# Binder variants against an ABM domain-containing protein

The target is an ABM domain-containing protein.

Target sequence: MTKIYLTGTLTCPDEDIAVVRAALPDHIRLTRAEPGCLSFDIIETVPGTYKVDEIFANRAAFEAHQTRTRASDWYRITGQMARDFAVTEK

Starting binder sequence: SLKRFSAILRVRNKEGEERVIRIRWENGHYRMSNEGVDVSEHEIIEVEVRGEIRKLRPRLKISENGNPYVKLIVVDEDGEERVLRLYFFPQ

In silico complex, binder last:
């Protein structure tokens, strides 16, 4: 029905770049394995800036992703970092 | 009908550190930036609004599943009240 699209950026302080780089592969793998994850891409465009593009099949899948992520090592490392994102439902 | 508006929310924690949440809403699409705001530690101290609405009352909330969001009570130009949940997505 209505898919959820998210695009945005995550900005990482220089001192955290190494740990973010190390944590990113597992975060991508685990997110792509979630029921209802249609697409999930995070790339480092310049050191410490991550472009994020996500598509979820419905709001329930998107909300489940939020819950799992907030309980993960990824969020423990990145949760306080600056984010700028746009959400569209269509 | 609620077509588009923008808001700047100034927030402050107990140490007096200020941050900004910037919101743009347009027909079900929204963009938000939060400069590392922690909903559990910050309180809204100032609201600036522009656009096709009469009134905006923002509140910082945590959902039943532990997901932080901005609750917006919006009165559109027709006087209709709407409630929006704009989540801080962890990506």
């Amino acid at each position: 029905m209505t898919k959820i699209y998210l695009t945005g950026t995550l900005t990482c302080p220089d001192e955290d770049i190494a740990v973010v780089r190390a944590a990113l592969p597992d975060h991508i793998r685990l997110t792509r394995a979630e029921p209802g994850c249609l697409s999930f891409d995070i790339i480092e465009t310049v050191p410490g800036t991550y472009k994020v593009d996500e598509i979820f099949a419905n709001r329930a899948a998107f909300e489940a992703h939020q819950t799992r992520t907030r309980a993960s090592d990824w969020y423990r490392i990145t949760g306080q970092m600056a984010r700028d994102f746009a959400v569209t439902e269509k | 009908s609620l077509k588009r508006f923008s808001a700047i929310l100034r927030v402050r924690n107990k140490e007096g550190e200020e941050r900004v949440i910037r919101i743009r809403w347009e027909n079900g699409h929204y963009r938000m930036s939060n400069e590392g705001v922690d909903v559990s530690e910050h309180e809204i101290i100032e609201v600036e609004v522009r656009g096709e609405i009469r009134k905006l009352r923002p509140r910082l909330k945590i959902s039943e599943n532990g997901n932080p969001y901005v609750k917006l009570i919006v009165v559109d130009e027709d006087g209709e009240e709407r409630v929006l949940r704009l989540y801080f997505f962890p990506q």

Every structure and effect described here comes from computational prediction, and none has been measured.

## P90R and Q91F

What do P90R and Q91F do at the binder's C-terminal tail?

Result: The predicted effect is negative. F91 reaches more target residues, including L6 and L10, but R90 gives up proline's packing against Q66, T69 and R70. Its positive charge sits near target R70, so repulsion may contribute. The starting design remains the incumbent, the best so far.

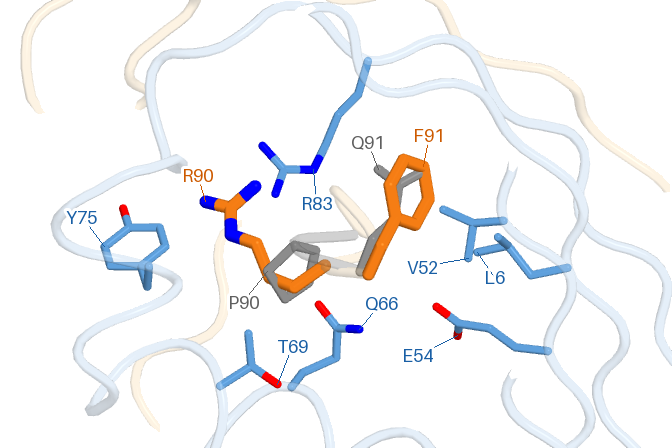
Q91F and P90R, with old side chains gray, new ones orange and target residues, including L6, V52 and Y75, blue. Each close-up shows one of several predicted models, with close polar atoms joined by dashes; the text counts only contacts that most of the models share.

## M32L and G36M

How does the binder fare with M32L in strand 3 and G36M in the following loop?

Result: The modelled interaction gets weaker. L32 keeps the backbone hydrogen bond to target F85 but loses methionine's packing there, and binder N34 loses its backbone bond to target R83. M36 only grazes target Q80.

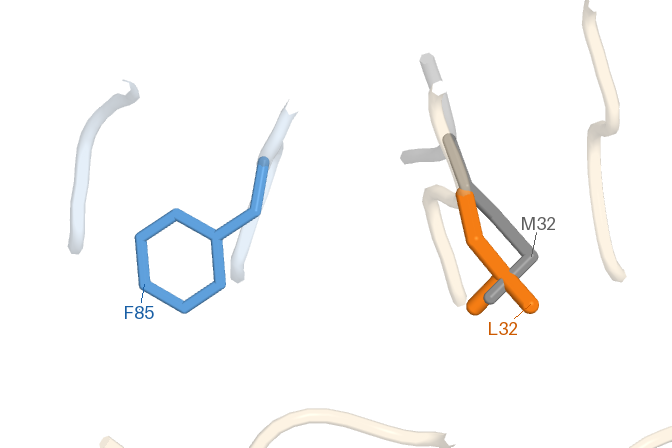
M32L beside target F85.

## Y30M and N67Y

What follows from Y30M in strand 3 and N67Y in strand 6?

Result: The pair is predicted to diminish binding sharply. In the incumbent, Y30 lies against target V87 and N67 hydrogen-bonds to target T67 and R70. The variant cannot be placed reliably, so its contacts offer no explanation.

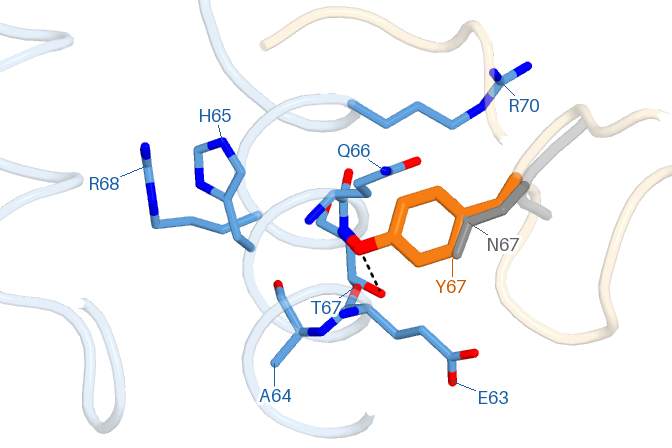
N67Y with target residues E63 through R68, and R70.

## Y30V and R31I

What if neighbors in strand 3 change through Y30V and R31I?

Result: The predicted effect is strongly negative. The swaps remove the ring that rests on target V87 and the charge that forms a salt bridge with target D84. Either loss could matter, but no dependable bound arrangement emerges.

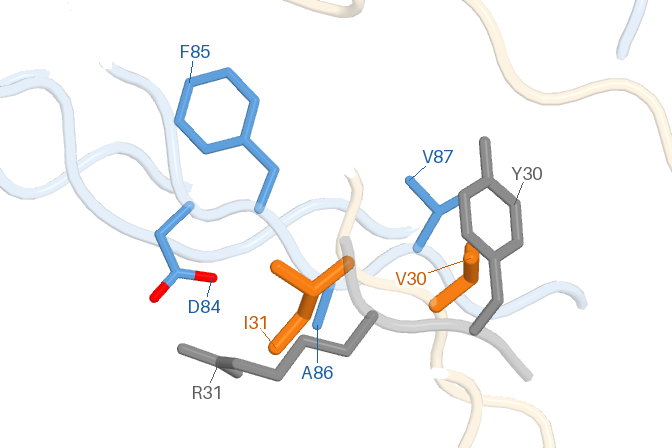
R31I and Y30V with target D84, F85, A86 and V87.

## Y30L and P68Y

How do Y30L in strand 3 and P68Y in strand 6 compare with the incumbent?

Result: They are predicted to diminish binding. L30 retains the backbone bond to target V87 without tyrosine's packing, while Y68 leans on target R70 as proline does. The missing ring at position 30 is a plausible cause, though it is not isolated.

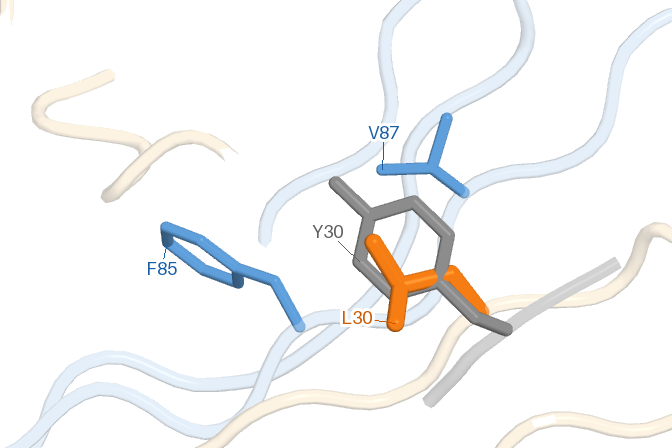
Y30L beside target F85 and V87.

## H29T

What does H29T do alone in strand 3?

Result: The modelled interaction gets stronger. Histidine simply rests against target T88, whereas threonine hydrogen-bonds to it. A small hydroxyl-bearing residue that favors strands seems to suit this polar partner. H29T is carried forward.

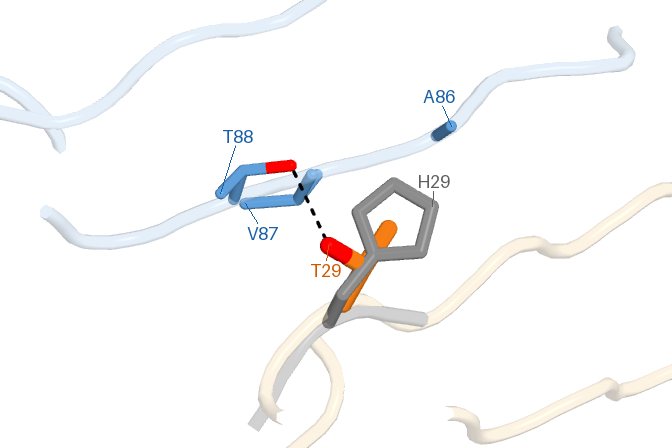
H29T with target A86, V87 and T88.

## N34E and G36T

What happens with N34E and G36T, around the end of strand 3?

Result: The modelled interaction gets much weaker. T36 gains a hydrogen bond to the backbone of target G79, but E34 loses the backbone bond to R83, and binder M32 lets go of target F85. The pairing between binder and target strands appears to fray.

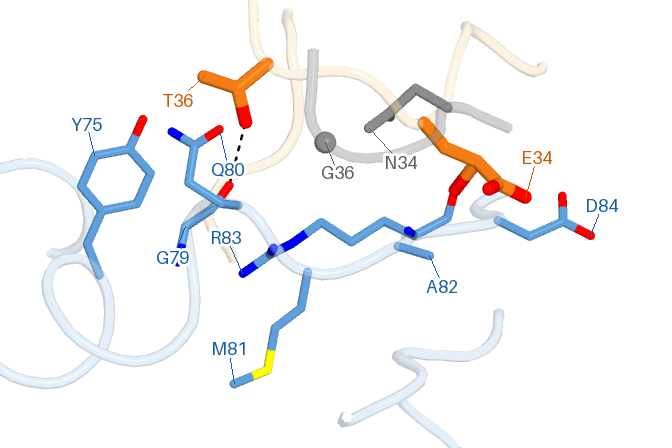
N34E and G36T with target Y75 and G79 through D84.

## F88Y and Q91R

How does the tail respond to F88Y and Q91R?

Result: The predicted effect is negative. R91 forms a salt bridge with target E54 but abandons glutamine's contacts with H27, V52 and R83. Position 88 has little contact either way. Packing by binder M32, Y87 and F89 also shrinks, perhaps outweighing the new charge pair.

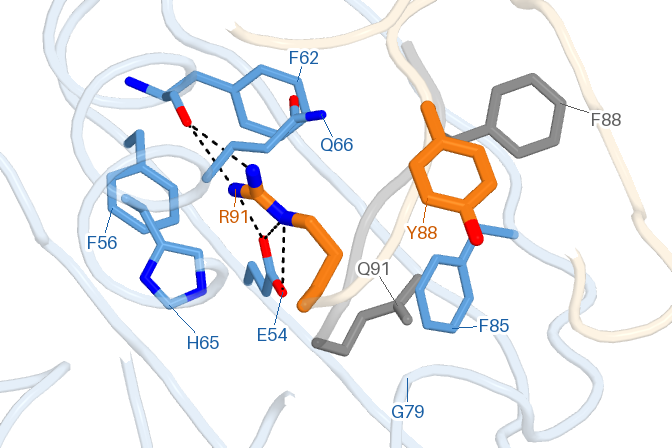
Q91R and F88Y with target residues including E54, F62 and Q66.

## T29L and N67L

What comes of placing leucines in strands 3 and 6 with T29L and N67L?

Result: These swaps are predicted to diminish binding greatly. L29 still touches target T88, and L67 meets target E63 and Q66, but the hydrogen bonds to T88, E63 and T67 disappear. Nonpolar contact seems a poor substitute on these polar surfaces.

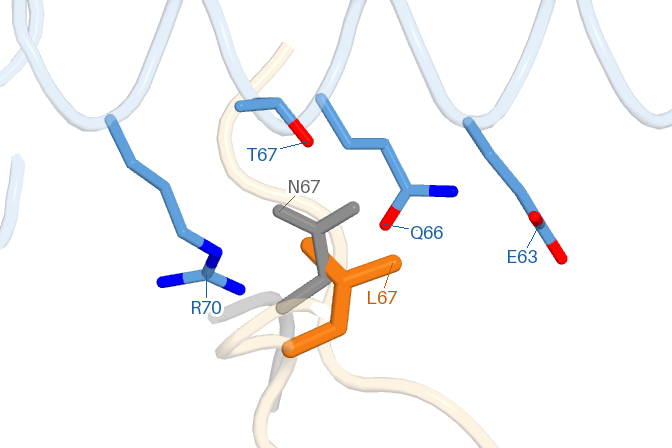
N67L with target E63, Q66, T67 and R70.

## G36P and Q91F

What do the loop swap G36P and the tail swap Q91F do together?

Result: They are predicted to boost binding. F91 keeps glutamine's contacts with target L6, V52 and R83 and adds G8, T9, L10 and F85, suggesting that the ring fills a largely nonpolar pocket. P36 settles against target Q80 and may also contribute. Both enter the incumbent.

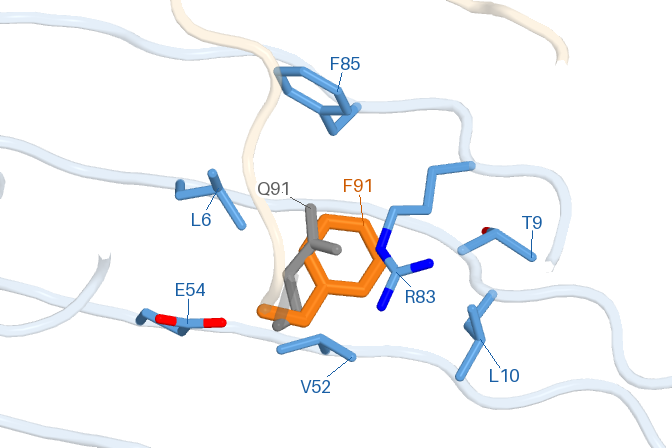
Q91F among target residues including L6, L10, V52 and F85.

## Y30V and P90D

Where do Y30V in strand 3 and P90D in the tail leave the design?

Result: The modelled interaction gets far weaker. D90 makes salt bridges with target R70 and R83, yet loses proline's packing against Q66 and R70 and its backbone bond to R83. V30 keeps only the backbone bond to target V87. Charge pairing apparently cannot offset the poorer fit.

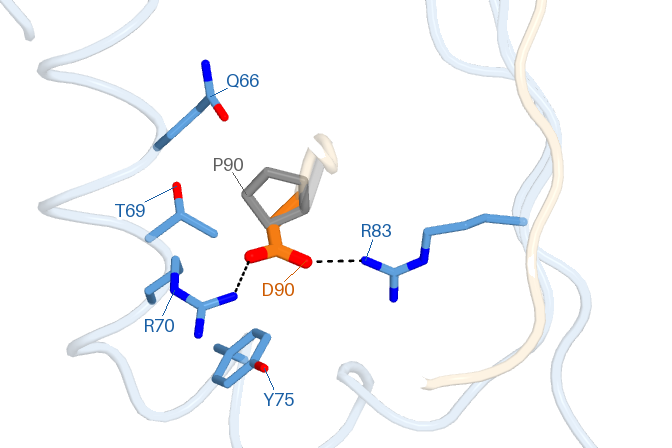
P90D with target Q66, T69, R70, Y75 and R83.

## S33N and F91H

What is the effect of S33N in strand 3 with F91H in the tail?

Result: The predicted effect is negative. N33 loses serine's contact with target D84. The more polar H91 hydrogen-bonds to target E54 and H65, leaving L10 and V52. Backbone bonds from binder M32 and N34 also vanish, so both pocket and strand may suffer.

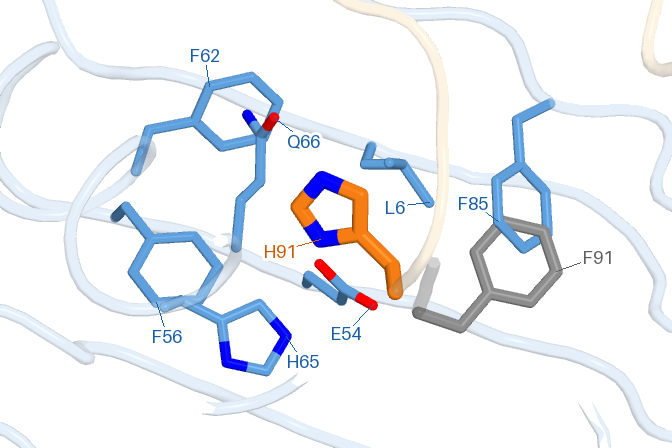
F91H with target residues including L6, E54 and H65.

## M32D and F89D

What if M32D and F89D put aspartates in strand 3 and the tail?

Result: The modelled interaction gets weaker. D32 preserves methionine's contacts with target F85. D89 loses the ring's packing against target E54, F56 and H65 and brings a negative charge near E54, probably an unfavorable setting. Binder R31 also loses its salt bridge.

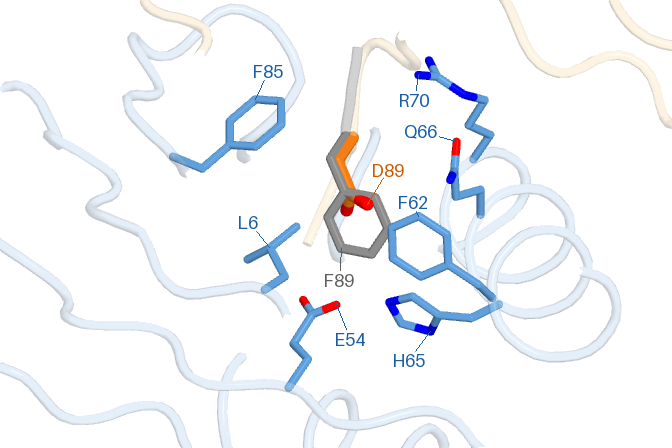
F89D with target residues including E54, F62 and F85.

## P36G and F88M

How do P36G in the loop after strand 3 and F88M in the tail fare?

Result: The predicted effect is positive. The restored glycine makes a backbone hydrogen bond with target Q80, perhaps helped by its flexibility, while binder Y30 gains contact with target F85, and binder E35 with A82. M88 only brushes target F85 and lacks F88's backbone bond to R70. Neither swap is isolated, and both are kept.

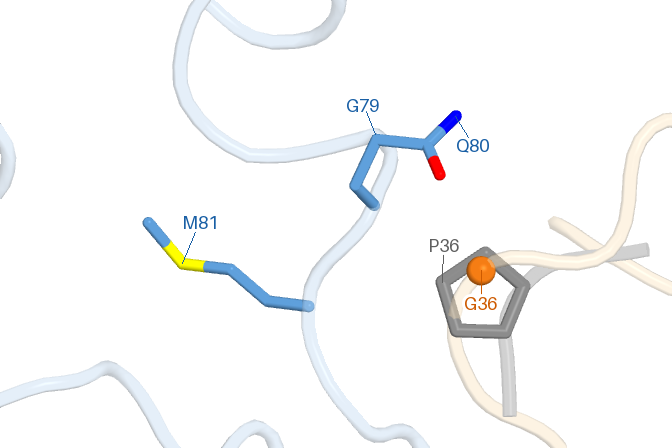
P36G beside target G79, Q80 and M81.

## N67E and P68D

What happens when N67E and P68D add acidic side chains to strand 6?

Result: The pair is predicted to diminish binding substantially. Asparagine's hydrogen bonds to target E63 and T67 go, as does proline's packing against R70. Despite that arginine's positive charge, both acids barely reach it, suggesting that geometry matters more here than opposite charge.

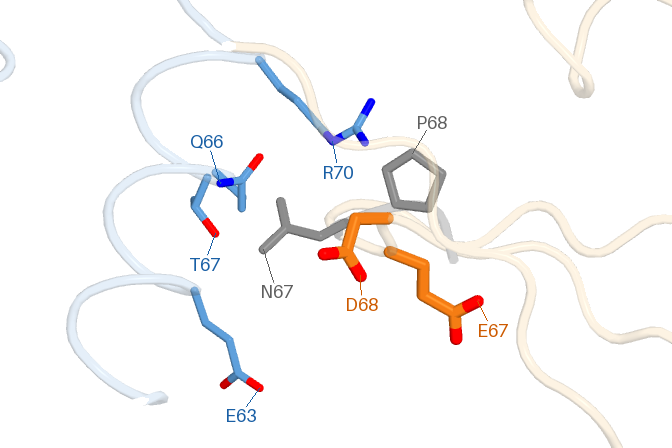
N67E and P68D with target E63, Q66, T67 and R70.

## N34Y and E35R

What do N34Y and E35R change where strand 3 becomes a loop?

Result: The modelled interaction gets stronger. Y34 preserves the backbone bond to target R83 and adds packing against R83 and F85, plausibly reinforcing the strand pairing. R35 touches target A82 as glutamate does, and binder F89 regains contact with target L6 and E54. Both swaps join the incumbent.

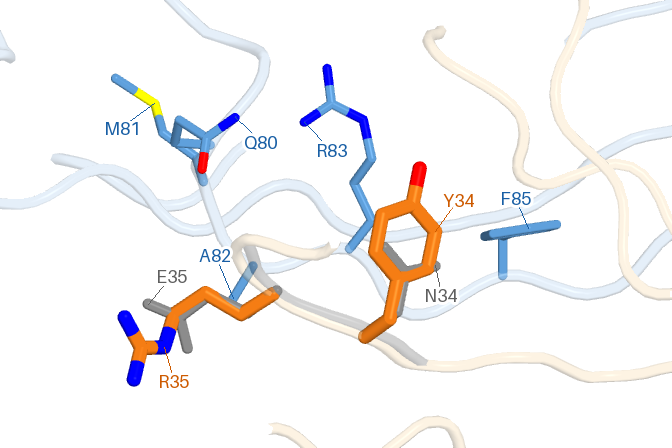
N34Y and E35R with target Q80 through R83, and F85.

## N67Y and P90H

How does N67Y in strand 6 combine with P90H in the tail?

Result: The predicted effect is negative. Y67 still hydrogen-bonds to target E63 and T67, and H90 bonds to R70 and R83. However, proline's packing against target Q66, T69 and R70 is gone, and binder Y87 loses target E63 and Q66. A looser fit along this helix may be responsible.

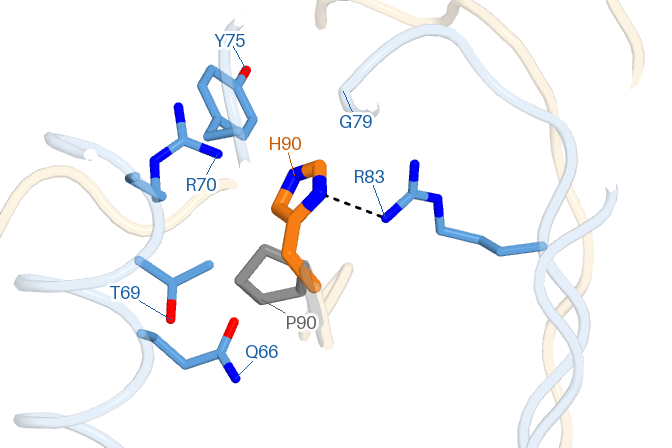
P90H with target residues including R70, Y75 and R83.

## P90I

What does the tail swap P90I do by itself?

Result: It is predicted to diminish binding. Isoleucine still lies against target T69, R70 and Y75, but its backbone bond goes to Q66 instead of R83, and binder N67, Y87 and F89 lose contacts. Proline's rigid ring probably shapes the tail in a way that hydrophobic bulk cannot. The incumbent stands.

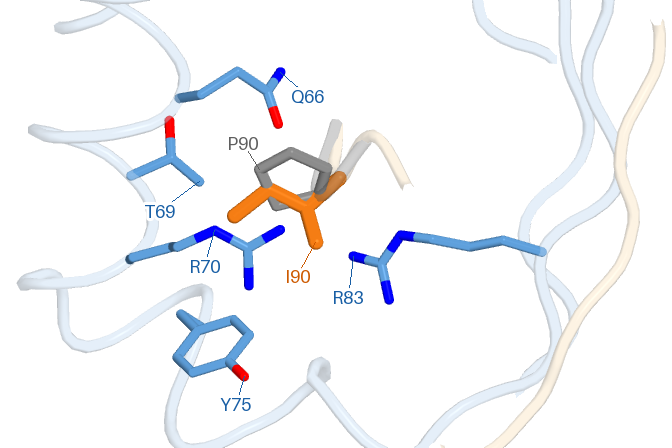
P90I with target Q66, T69, R70, Y75 and R83.

## What does this target want from a binder?

The best design overall carries H29T, N34Y, E35R, F88M and Q91F, and its modelled interaction is far stronger than that of the start.

Final binder sequence: SLKRFSAILRVRNKEGEERVIRIRWENGTYRMSYRGVDVSEHEIIEVEVRGEIRKLRPRLKISENGNPYVKLIVVDEDGEERVLRLYMFPF

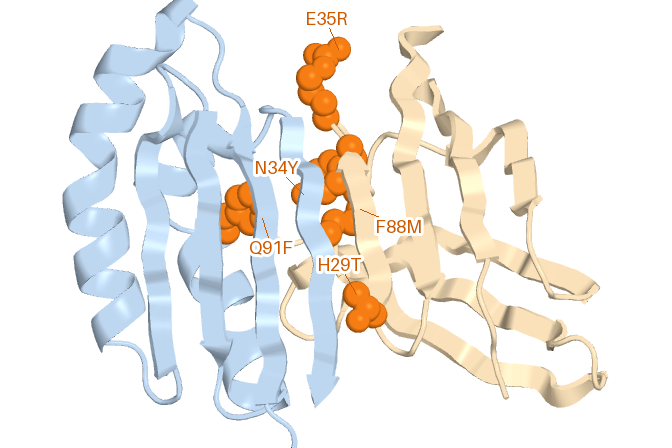
The whole final complex, with the target pale blue, the binder pale orange and side chains that differ from the start as orange spheres.

The predictions favor a binder strand whose backbone at positions 30, 32 and 34 pairs with target V87, F85 and R83. Tyrosines at 30 and 34 and methionine at 32 add packing, T29 hydrogen-bonds to target T88, and R31 pairs with target D84. Glycine at 36 extends the backbone contact to target Q80.

Along the target helix, they favor binder N67 for its hydrogen bonds, supported by P68 and Y87. In the tail, they favor proline at 90 between phenylalanines at 89 and 91, whose rings reach the nonpolar region around target L6, V52, F56 and F85.

The predictions disfavor aliphatic replacements for binder Y30, acids at 34, 67, 68 or 89, and every tested replacement for N67 or P90, although most of this evidence comes from paired swaps. New salt bridges do not appear to compensate for lost packing or backbone hydrogen bonds.